Scientist: The target is a DNA polymerase beta-like N-terminal domain-containing protein from a Candidatus Staskawiczbacteria bacterium: MLNKKIVKILYGIEELLKIKGVPFKPSAYHKAALSLENLEQDVSFIYEKDGLKGLEKISGVGKSIAKKIEEYMKKGRINYYEN

The starting design is a nanobody, numbered sequentially along its chain: EVQLVESGGGLVQAGGSLRLSCAASGFTFSPIAMYWYRQAPGKEREWVAAIMRSGKAYYADSVKGRFTISRDNSKNTVYLQMNSLKPEDTAVYYCNVLARTSRTDAEHYWGQGTQVTVSS

Here is the predicted structure of the unmutated complex.
């Protein structure tokens, strides 16, 4: 499943935010990553069927994180995690 | 071994057309998504277009209406039809393929790129 690839990206963003000392946001990324790890459905199918609204139904995935998943699907990367 | 081979680049006058191909081989599973990127001299690599397994396509605003991405899943090949070419489309075009490496993992693979030069 593609979910494992996205989970690694979300954990990477969490770590970057912790290094920068950003409050609150790291825990949101952690929760989203855990939810995707346990998700039985492939996130790529959820996005192709229901778009952002489908992604936002995933526990821990709010509008901001859903937009990052969309960016990954459309571009194959996320801006501050690319390269 | 996974290999990506781009072809179809060249020199063309403004207003002309080119069709790029990227033949992907060595995959156990059909690619999940296929992408085109480009990099102009002195600029960062930029996303151009994407096509999903389902055939759904997405485009950067700068190419929308002029470029068409398509894929042939039986050949694991992605195409970029480029019409109404402009000098600012001059770049090295790279294909990128997202494909499963196992039941649980996926990776991105990059081609070597093909040069597109649009003269005015």
């Amino acid at each position: 499943m593609l979910n494992k690839k996205i989970v690694k990206i979300l954990y990477g963003i969490e770590e970057l935010l912790k290094i920068k000392g950003v409050p609150f946001k790291p825990s949101a990324y952690h929760k989203a990553a855990l939810s995707l790890e346990n998700l039985e459905q492939d996130v790529s199918f959820i996005y192709e069927k229901d778009g952002l609204k489908g992604l936002e139904k995933i526990s821990g995935v709010g509008k901001s994180i859903a937009k990052k998943i969309e960016e990954y699907m459309k571009k194959g990367r996320i801006n501050y995690y690319e390269n | 071994e996974v290999q990506l081979v781009e072809s179809g680049g060249g020199l063309v006058q403004a207003g002309g057309s080119l069709r790029l191909s990227c033949a992907a081989s060595g995959f156990t599973f059909s690619p999940i998504a296929m992408y085109w990127y480009r990099q102009a001299p002195g600029k960062e690599r930029e996303w151009v277009a994407a096509i999903m397994r389902s055939g759904k396509a997405y485009y950067a605003d700068s190419v929308k209406g002029r470029f068409t991405i398509s894929r042939d899943n039986s050949k694991n090949t992605v195409y970029l039809q480029m019409n109404s070419l402009k000098p600012e489309d001059t770049a090295v075009y790279y294909c990128n393929v997202l494909a499963r490496t196992s039941r649980t993992d996926a990776e991105h693979y990059w081609g070597q790129g093909t040069q597109v030069t649009v003269s005015s």

How does it sit?

Colleague: Structures and outcomes here are all computed, not measured. Binder Tyr35, Tyr37 and Trp47 hydrogen-bond to the backbone of target Met73 to Lys75, at a helix end. CDR2 lies against target Glu48, Met73 and Lys74. CDR3 reaches the target's N-terminus, forming salt bridges with its Lys4 and Lys5, while binder His108 hydrogen-bonds to target Tyr72 and Gly76. The best design so far serves as the template for each swap.

Scientist: Arg53 in CDR2 only grazes target Ser44 and Phe45. Does the R53G variant outperform the template?

Colleague: No, it is predicted to underperform badly, with no reliable pose. Such light contacts don't explain that, though glycine may make the loop too flexible.

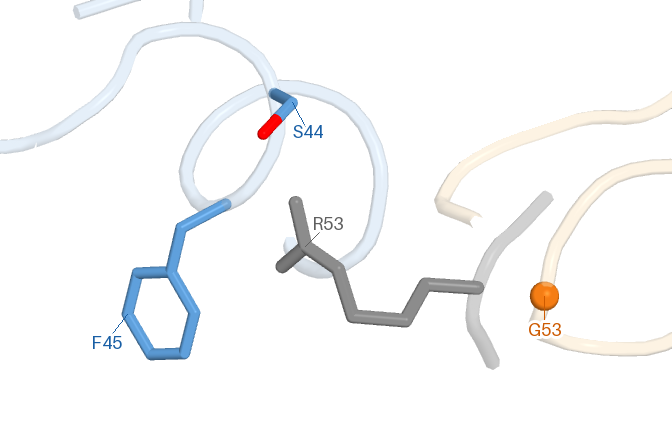
R53G beside target Ser44 and Phe45, with the old side chain gray, the new one orange and target residues blue. Each close-up shows one of several predicted models, with close polar atoms joined by dashes; the discussion ignores those that don't recur across predictions.

Scientist: Consider Y35E in CDR1. Tyr35 hydrogen-bonds to the backbone of target Met73 and rests against Lys74 to Gly76. Does the swap raise, lower or preserve binding?

Colleague: It lowers predicted binding sharply, leaving no dependable pose. Glutamate probably cannot replace the ring's flat surface, and burying its charge would be costly.

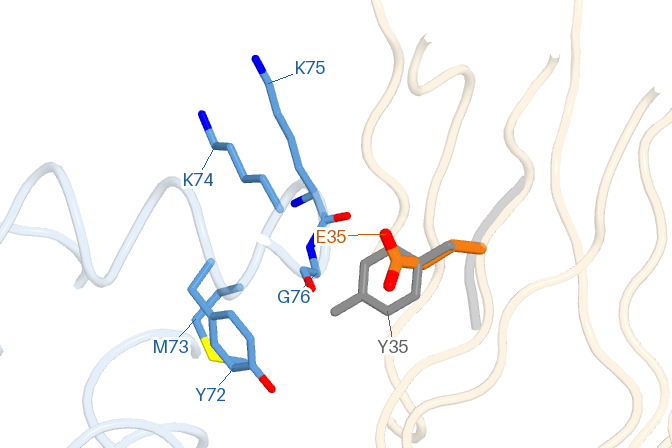
Y35E overlaid on the earlier pose, with target Tyr72 to Gly76.

Scientist: In CDR2, Met52 touches target Glu48 and Met73, while Lys56 has no lasting contact. Should M52R with K56T go into affinity maturation?

Colleague: No, the pair seems to undermine modelled binding severely, and no convincing pose emerges. Arginine may suit the greasy target Met73 poorly, but either swap could be responsible.

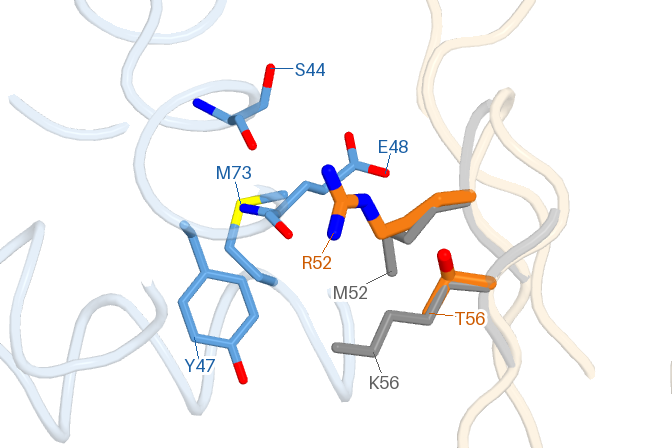
M52R and K56T overlaid on the earlier pose, with target Ser44, Tyr47, Glu48 and Met73.

Scientist: Tyr58 in CDR2 leans on target Lys74, and Thr104 in CDR3 brushes target Met1 and Lys4. How does Y58W with T104D alter recognition?

Colleague: Predicted recognition improves, so this becomes the template. Trp58 spans target Tyr47, Met73 and Lys74, and binder Lys56 now meets that tyrosine too. Asp104 stays peripheral, and binder Asp105 loses its salt bridge to target Lys4. The broader ring may help, but the swaps aren't separated here.

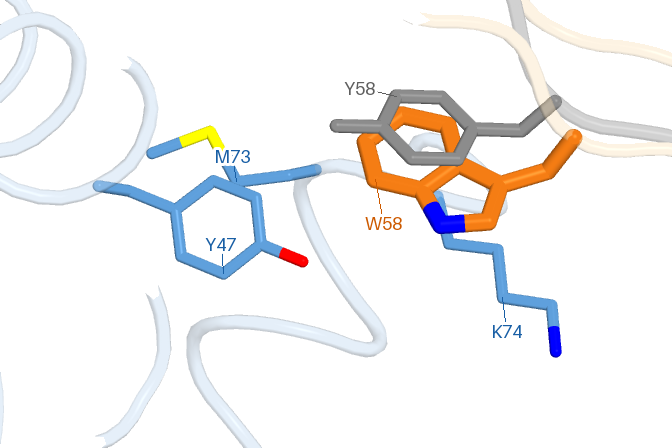
Y58W with target Tyr47, Met73 and Lys74.

Scientist: Ala50 in CDR2 sits against target Lys74, and Asp105 in CDR3 now skims target Met1 and Lys4. Where does A50Y with D105S stand?

Colleague: Far behind the template in the predictions, without a trustworthy pose. Tyrosine may overcrowd a spot that fits alanine, though losing the acid could also matter.

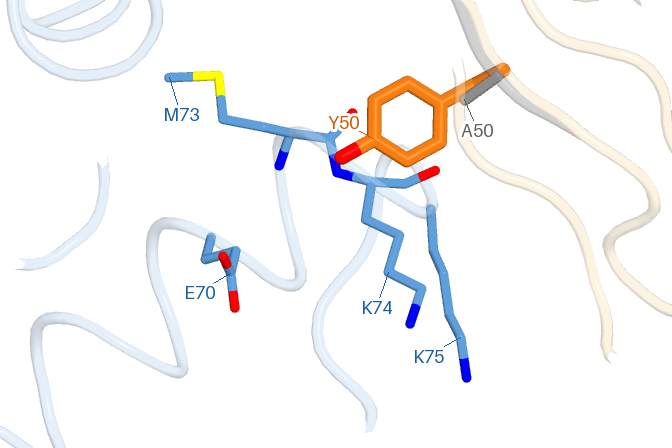
A50Y overlaid on the earlier pose, with target Glu70 and Met73 to Lys75.

Scientist: Ser54 in CDR2 touches target Glu48, hydrogen-bonding through both backbone and side chain. Would S54N tighten or loosen the grip?

Colleague: It is predicted to tighten it, and joins the template. Asn54 still lies against target Glu48 but hydrogen-bonds to its backbone. The longer amide may simply meet that backbone at a better distance.

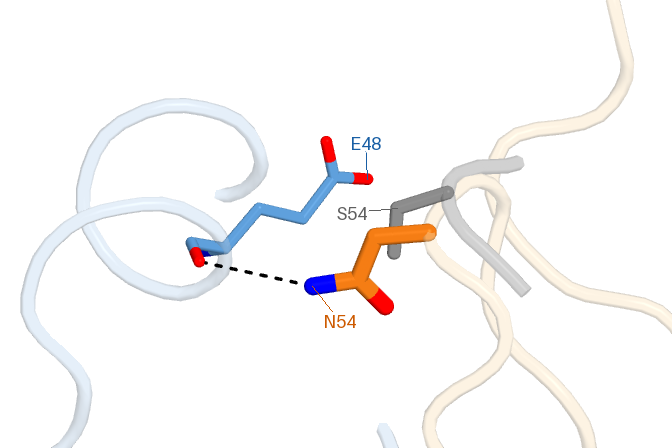
S54N with target Glu48.

Scientist: Binder Trp58 covers target Tyr47, Met73 and Lys74. Is it correct that W58L outperforms the template?

Colleague: No, it falls far short in the model, which finds no credible pose. Being hydrophobic is apparently not enough, and this patch may need a flat ring.

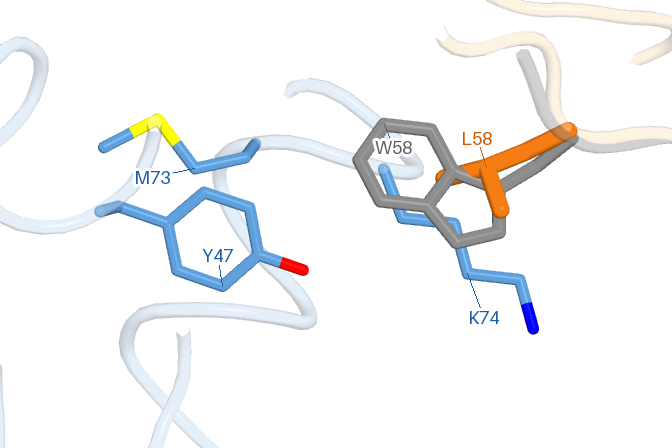
W58L overlaid on the earlier pose, with target Tyr47, Met73 and Lys74.

Scientist: Consider W58Y, returning tyrosine to that same patch. Does it raise, lower or preserve binding?

Colleague: It roughly preserves predicted binding, and the template keeps Trp58. Tyr58 hydrogen-bonds to target Tyr47 and lies along Lys74, while binder Ala50 and Met52 lose some packing. Either ring seems to serve, which cautions against crediting tryptophan alone for the earlier gain.

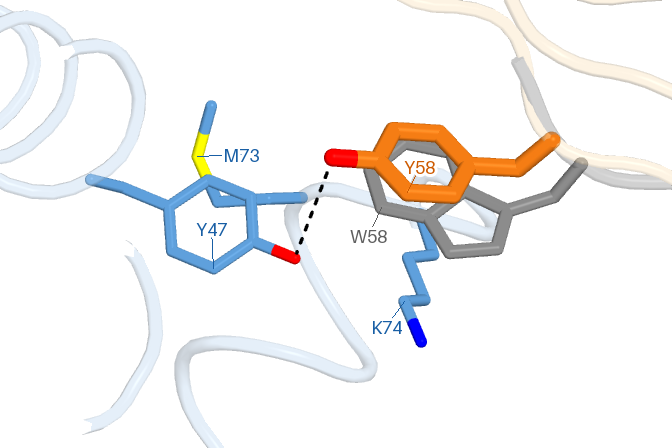
W58Y with target Tyr47, Met73 and Lys74.

Scientist: Binder Met52 now nestles among target Tyr47, Glu48 and Met73, sharing part of Trp58's patch. Should M52F with W58Y go forward?

Colleague: No, modelled binding suffers heavily and the pose becomes uncertain. Since W58Y alone is tolerated, suspicion falls on Phe52 or the combination. A rigid ring may not fit where methionine can bend.

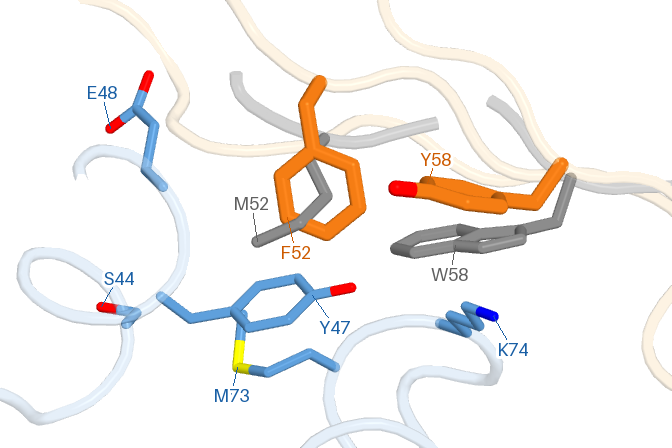
M52F and W58Y with target Ser44, Tyr47, Glu48, Met73 and Lys74.

Scientist: Ala106 in CDR3 contacts target Leu2. How does A106L alter recognition?

Colleague: Predicted recognition is essentially unchanged, so alanine stays. Leu106 keeps that contact and adds a backbone hydrogen bond to target Lys5, but binder Arg103 loses its backbone bond to target Met1. The changes may cancel out.

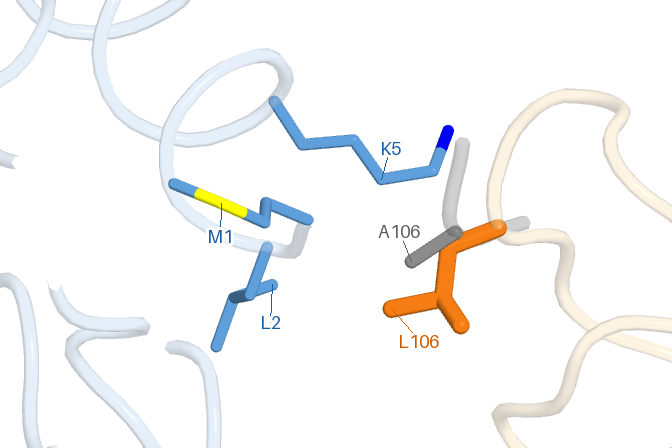
A106L with target Met1, Leu2 and Lys5.

Scientist: Ile32 in CDR1 lightly touches target Leu2, Ser44 and Glu48, and Leu98 in CDR3 presses on that same leucine. Where does I32L with L98E stand?

Colleague: It is predicted to trail far behind, with no settled pose. A charge against hydrophobic target Leu2 is the plausible problem, although I32L may contribute.

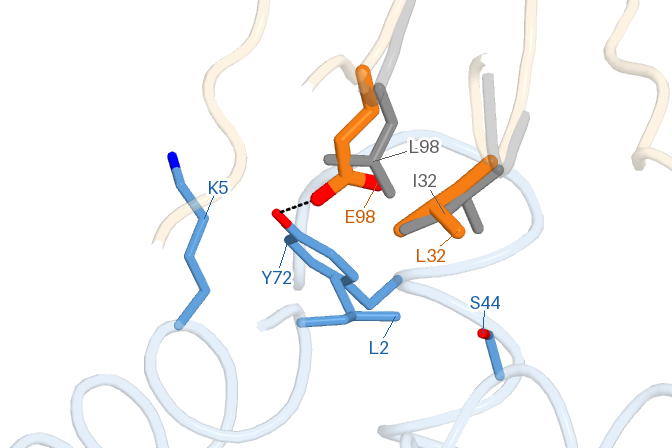
L98E and I32L with target Leu2, Lys5, Ser44 and Tyr72.

Scientist: Would L98A alone, shortening that side chain against target Leu2, tighten or loosen the grip?

Colleague: Likely neither, according to the model, and Leu98 stays. Ala98 hardly reaches target Leu2, but binder Ile32 now packs there, perhaps compensating. Some hydrogen bonds come and go elsewhere. Leucine's bulk appears dispensable.

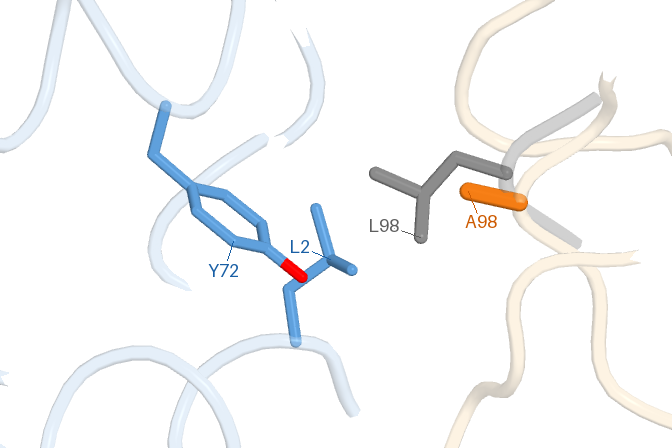
L98A with target Leu2 and Tyr72.

Scientist: Take I32G with Y35W. Binder Ile32 has only those light contacts, while Tyr35 covers target Met73 to Gly76 and bonds to the backbone there. Does this variant outperform the template?

Colleague: No, it is predicted to underperform. Gly32 makes no stable contact, and Trp35 hydrogen-bonds to the backbone of target Met73 and Lys74. The pose shifts: CDR3 gains salt bridges to target Lys4 and Lys8, but CDR2 loses contacts with target Ser44, Tyr47 and Glu48. The bigger ring may displace the binder, though the glycine could share the blame.

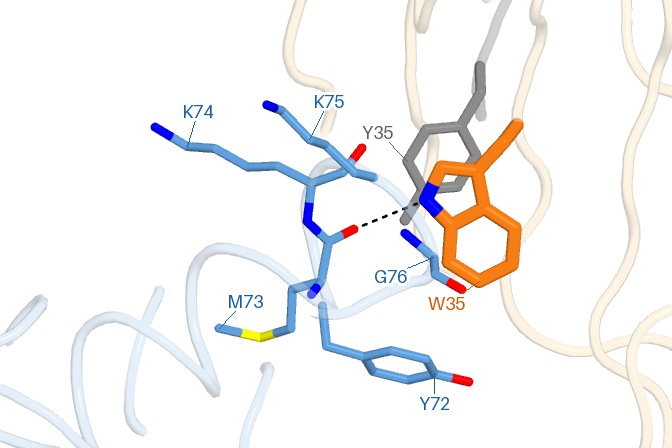
Y35W with target Tyr72 to Gly76.

Scientist: Consider L98P, again replacing the leucine against target Leu2. Does it raise, lower or preserve binding?

Colleague: It lowers predicted binding greatly. Pro98 has no persistent contact, and binder Met52 and Arg53 lose interactions, though binder Arg100 gains a salt bridge to target Asp42. Because alanine is tolerated, the likely cause is proline distorting the CDR3 backbone.

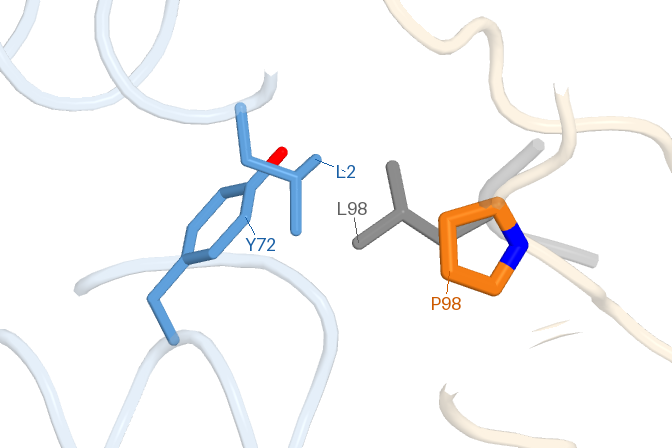
L98P with target Leu2 and Tyr72.

Scientist: Binder Asn54 touches target Glu48 and bonds to its backbone, and Arg103 in CDR3 pairs backbones with target Met1. Should N54E with R103W go into maturation?

Colleague: No, it seems to weaken modelled binding. Trp103 keeps the backbone bond and adds packing against target Met1. Glu54 bonds to target Glu48 through its own backbone but loses the packing. Repulsion between the acids is plausible, though neither swap is isolated.

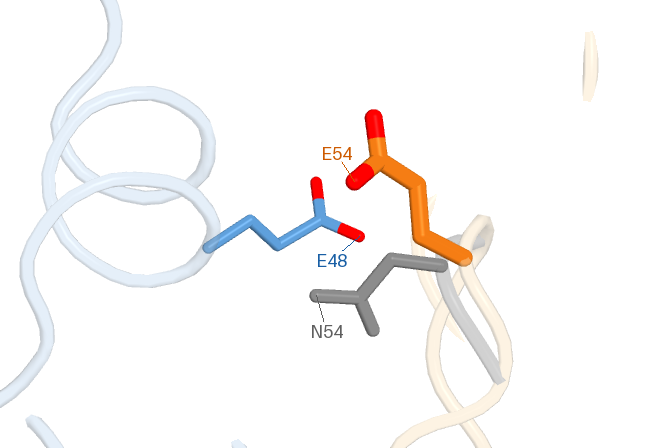
N54E with target Glu48.

Scientist: Binder Trp58 spans target Tyr47, Met73 and Lys74, while Asp104 skims target Met1 and Lys4. How does W58S with D104N alter recognition?

Colleague: Predicted recognition worsens drastically, and no pose is convincing. Losing the ring would fit the leucine result, but D104N could add to the damage.

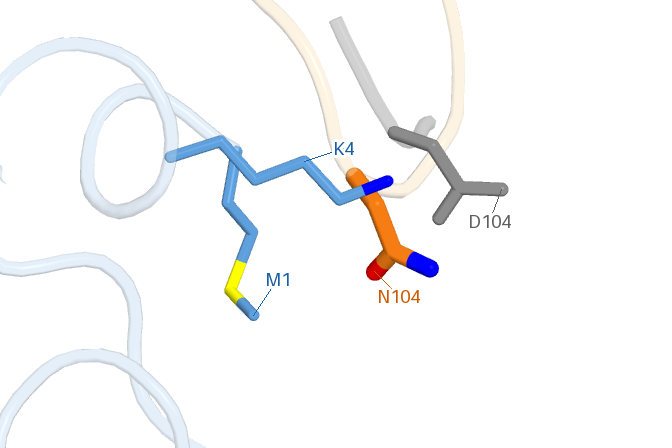
D104N overlaid on the earlier pose, with target Met1 and Lys4.

Scientist: In CDR3, Arg100 just reaches target Met1, and Glu107 forms a salt bridge with target Lys5. Where does R100M with E107D stand?

Colleague: Ahead in the predictions, so both swaps enter the template. Met100 settles against target Met1, Asp107 keeps the salt bridge, and binder Leu98 gains contact with target Tyr72. Hydrophobic packing and a shorter acid may seat the loop better, but their shares are unknown.

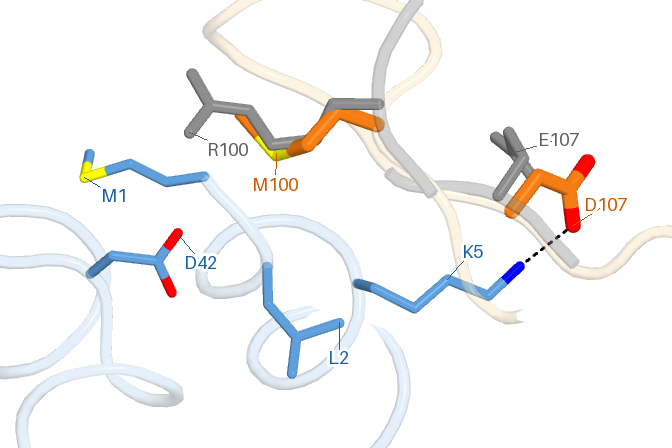
R100M and E107D with target Met1, Leu2, Lys5 and Asp42.

Scientist: Which design is best overall?

Colleague: The one carrying S54N, Y58W, R100M, T104D and E107D: EVQLVESGGGLVQAGGSLRLSCAASGFTFSPIAMYWYRQAPGKEREWVAAIMRNGKAWYADSVKGRFTISRDNSKNTVYLQMNSLKPEDTAVYYCNVLAMTSRDDADHYWGQGTQVTVSS

It is predicted to bind far better than the start, with moderate confidence in the modelled interface.

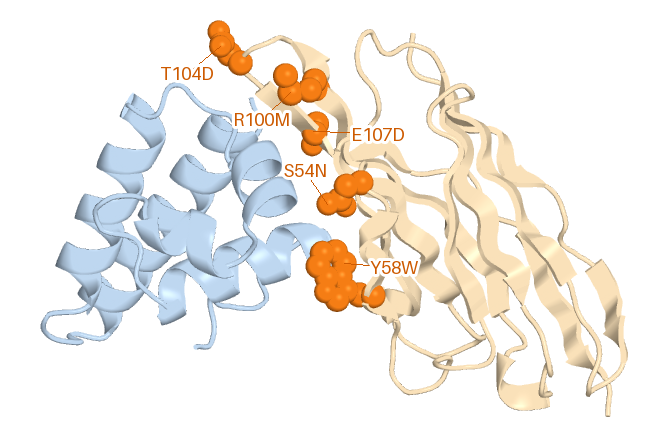
The final complex, with the target pale blue, the binder pale orange and side chains differing from the start as orange spheres.

Scientist: So what does this target want from a binder?

Colleague: The predictions favor aromatic residues around target Met73 to Gly76. Binder Tyr35, Tyr37 and Trp47 hydrogen-bond to the backbone there, His108 engages target Tyr72 and Gly76, and position 58 takes tryptophan or tyrosine.

In CDR2, they favor flexible Met52, neutral polar Asn54, probably a small residue at 50, and Arg53, which ends up hydrogen-bonding to target Ser44 and forming a salt bridge with target Glu48. In CDR3, the best design offers hydrophobic side chains to target Met1 and Leu2 and an acid at 107 to target Lys5. Positions 98 and 106 accept alanine or leucine.

The clearest swaps to avoid are glycine at 53, glutamate at 35, leucine at 58 and proline at 98. Paired swaps also argue, less firmly, against extra bulk at 35, 50 or 52 and against charge at 52, 54 or 98.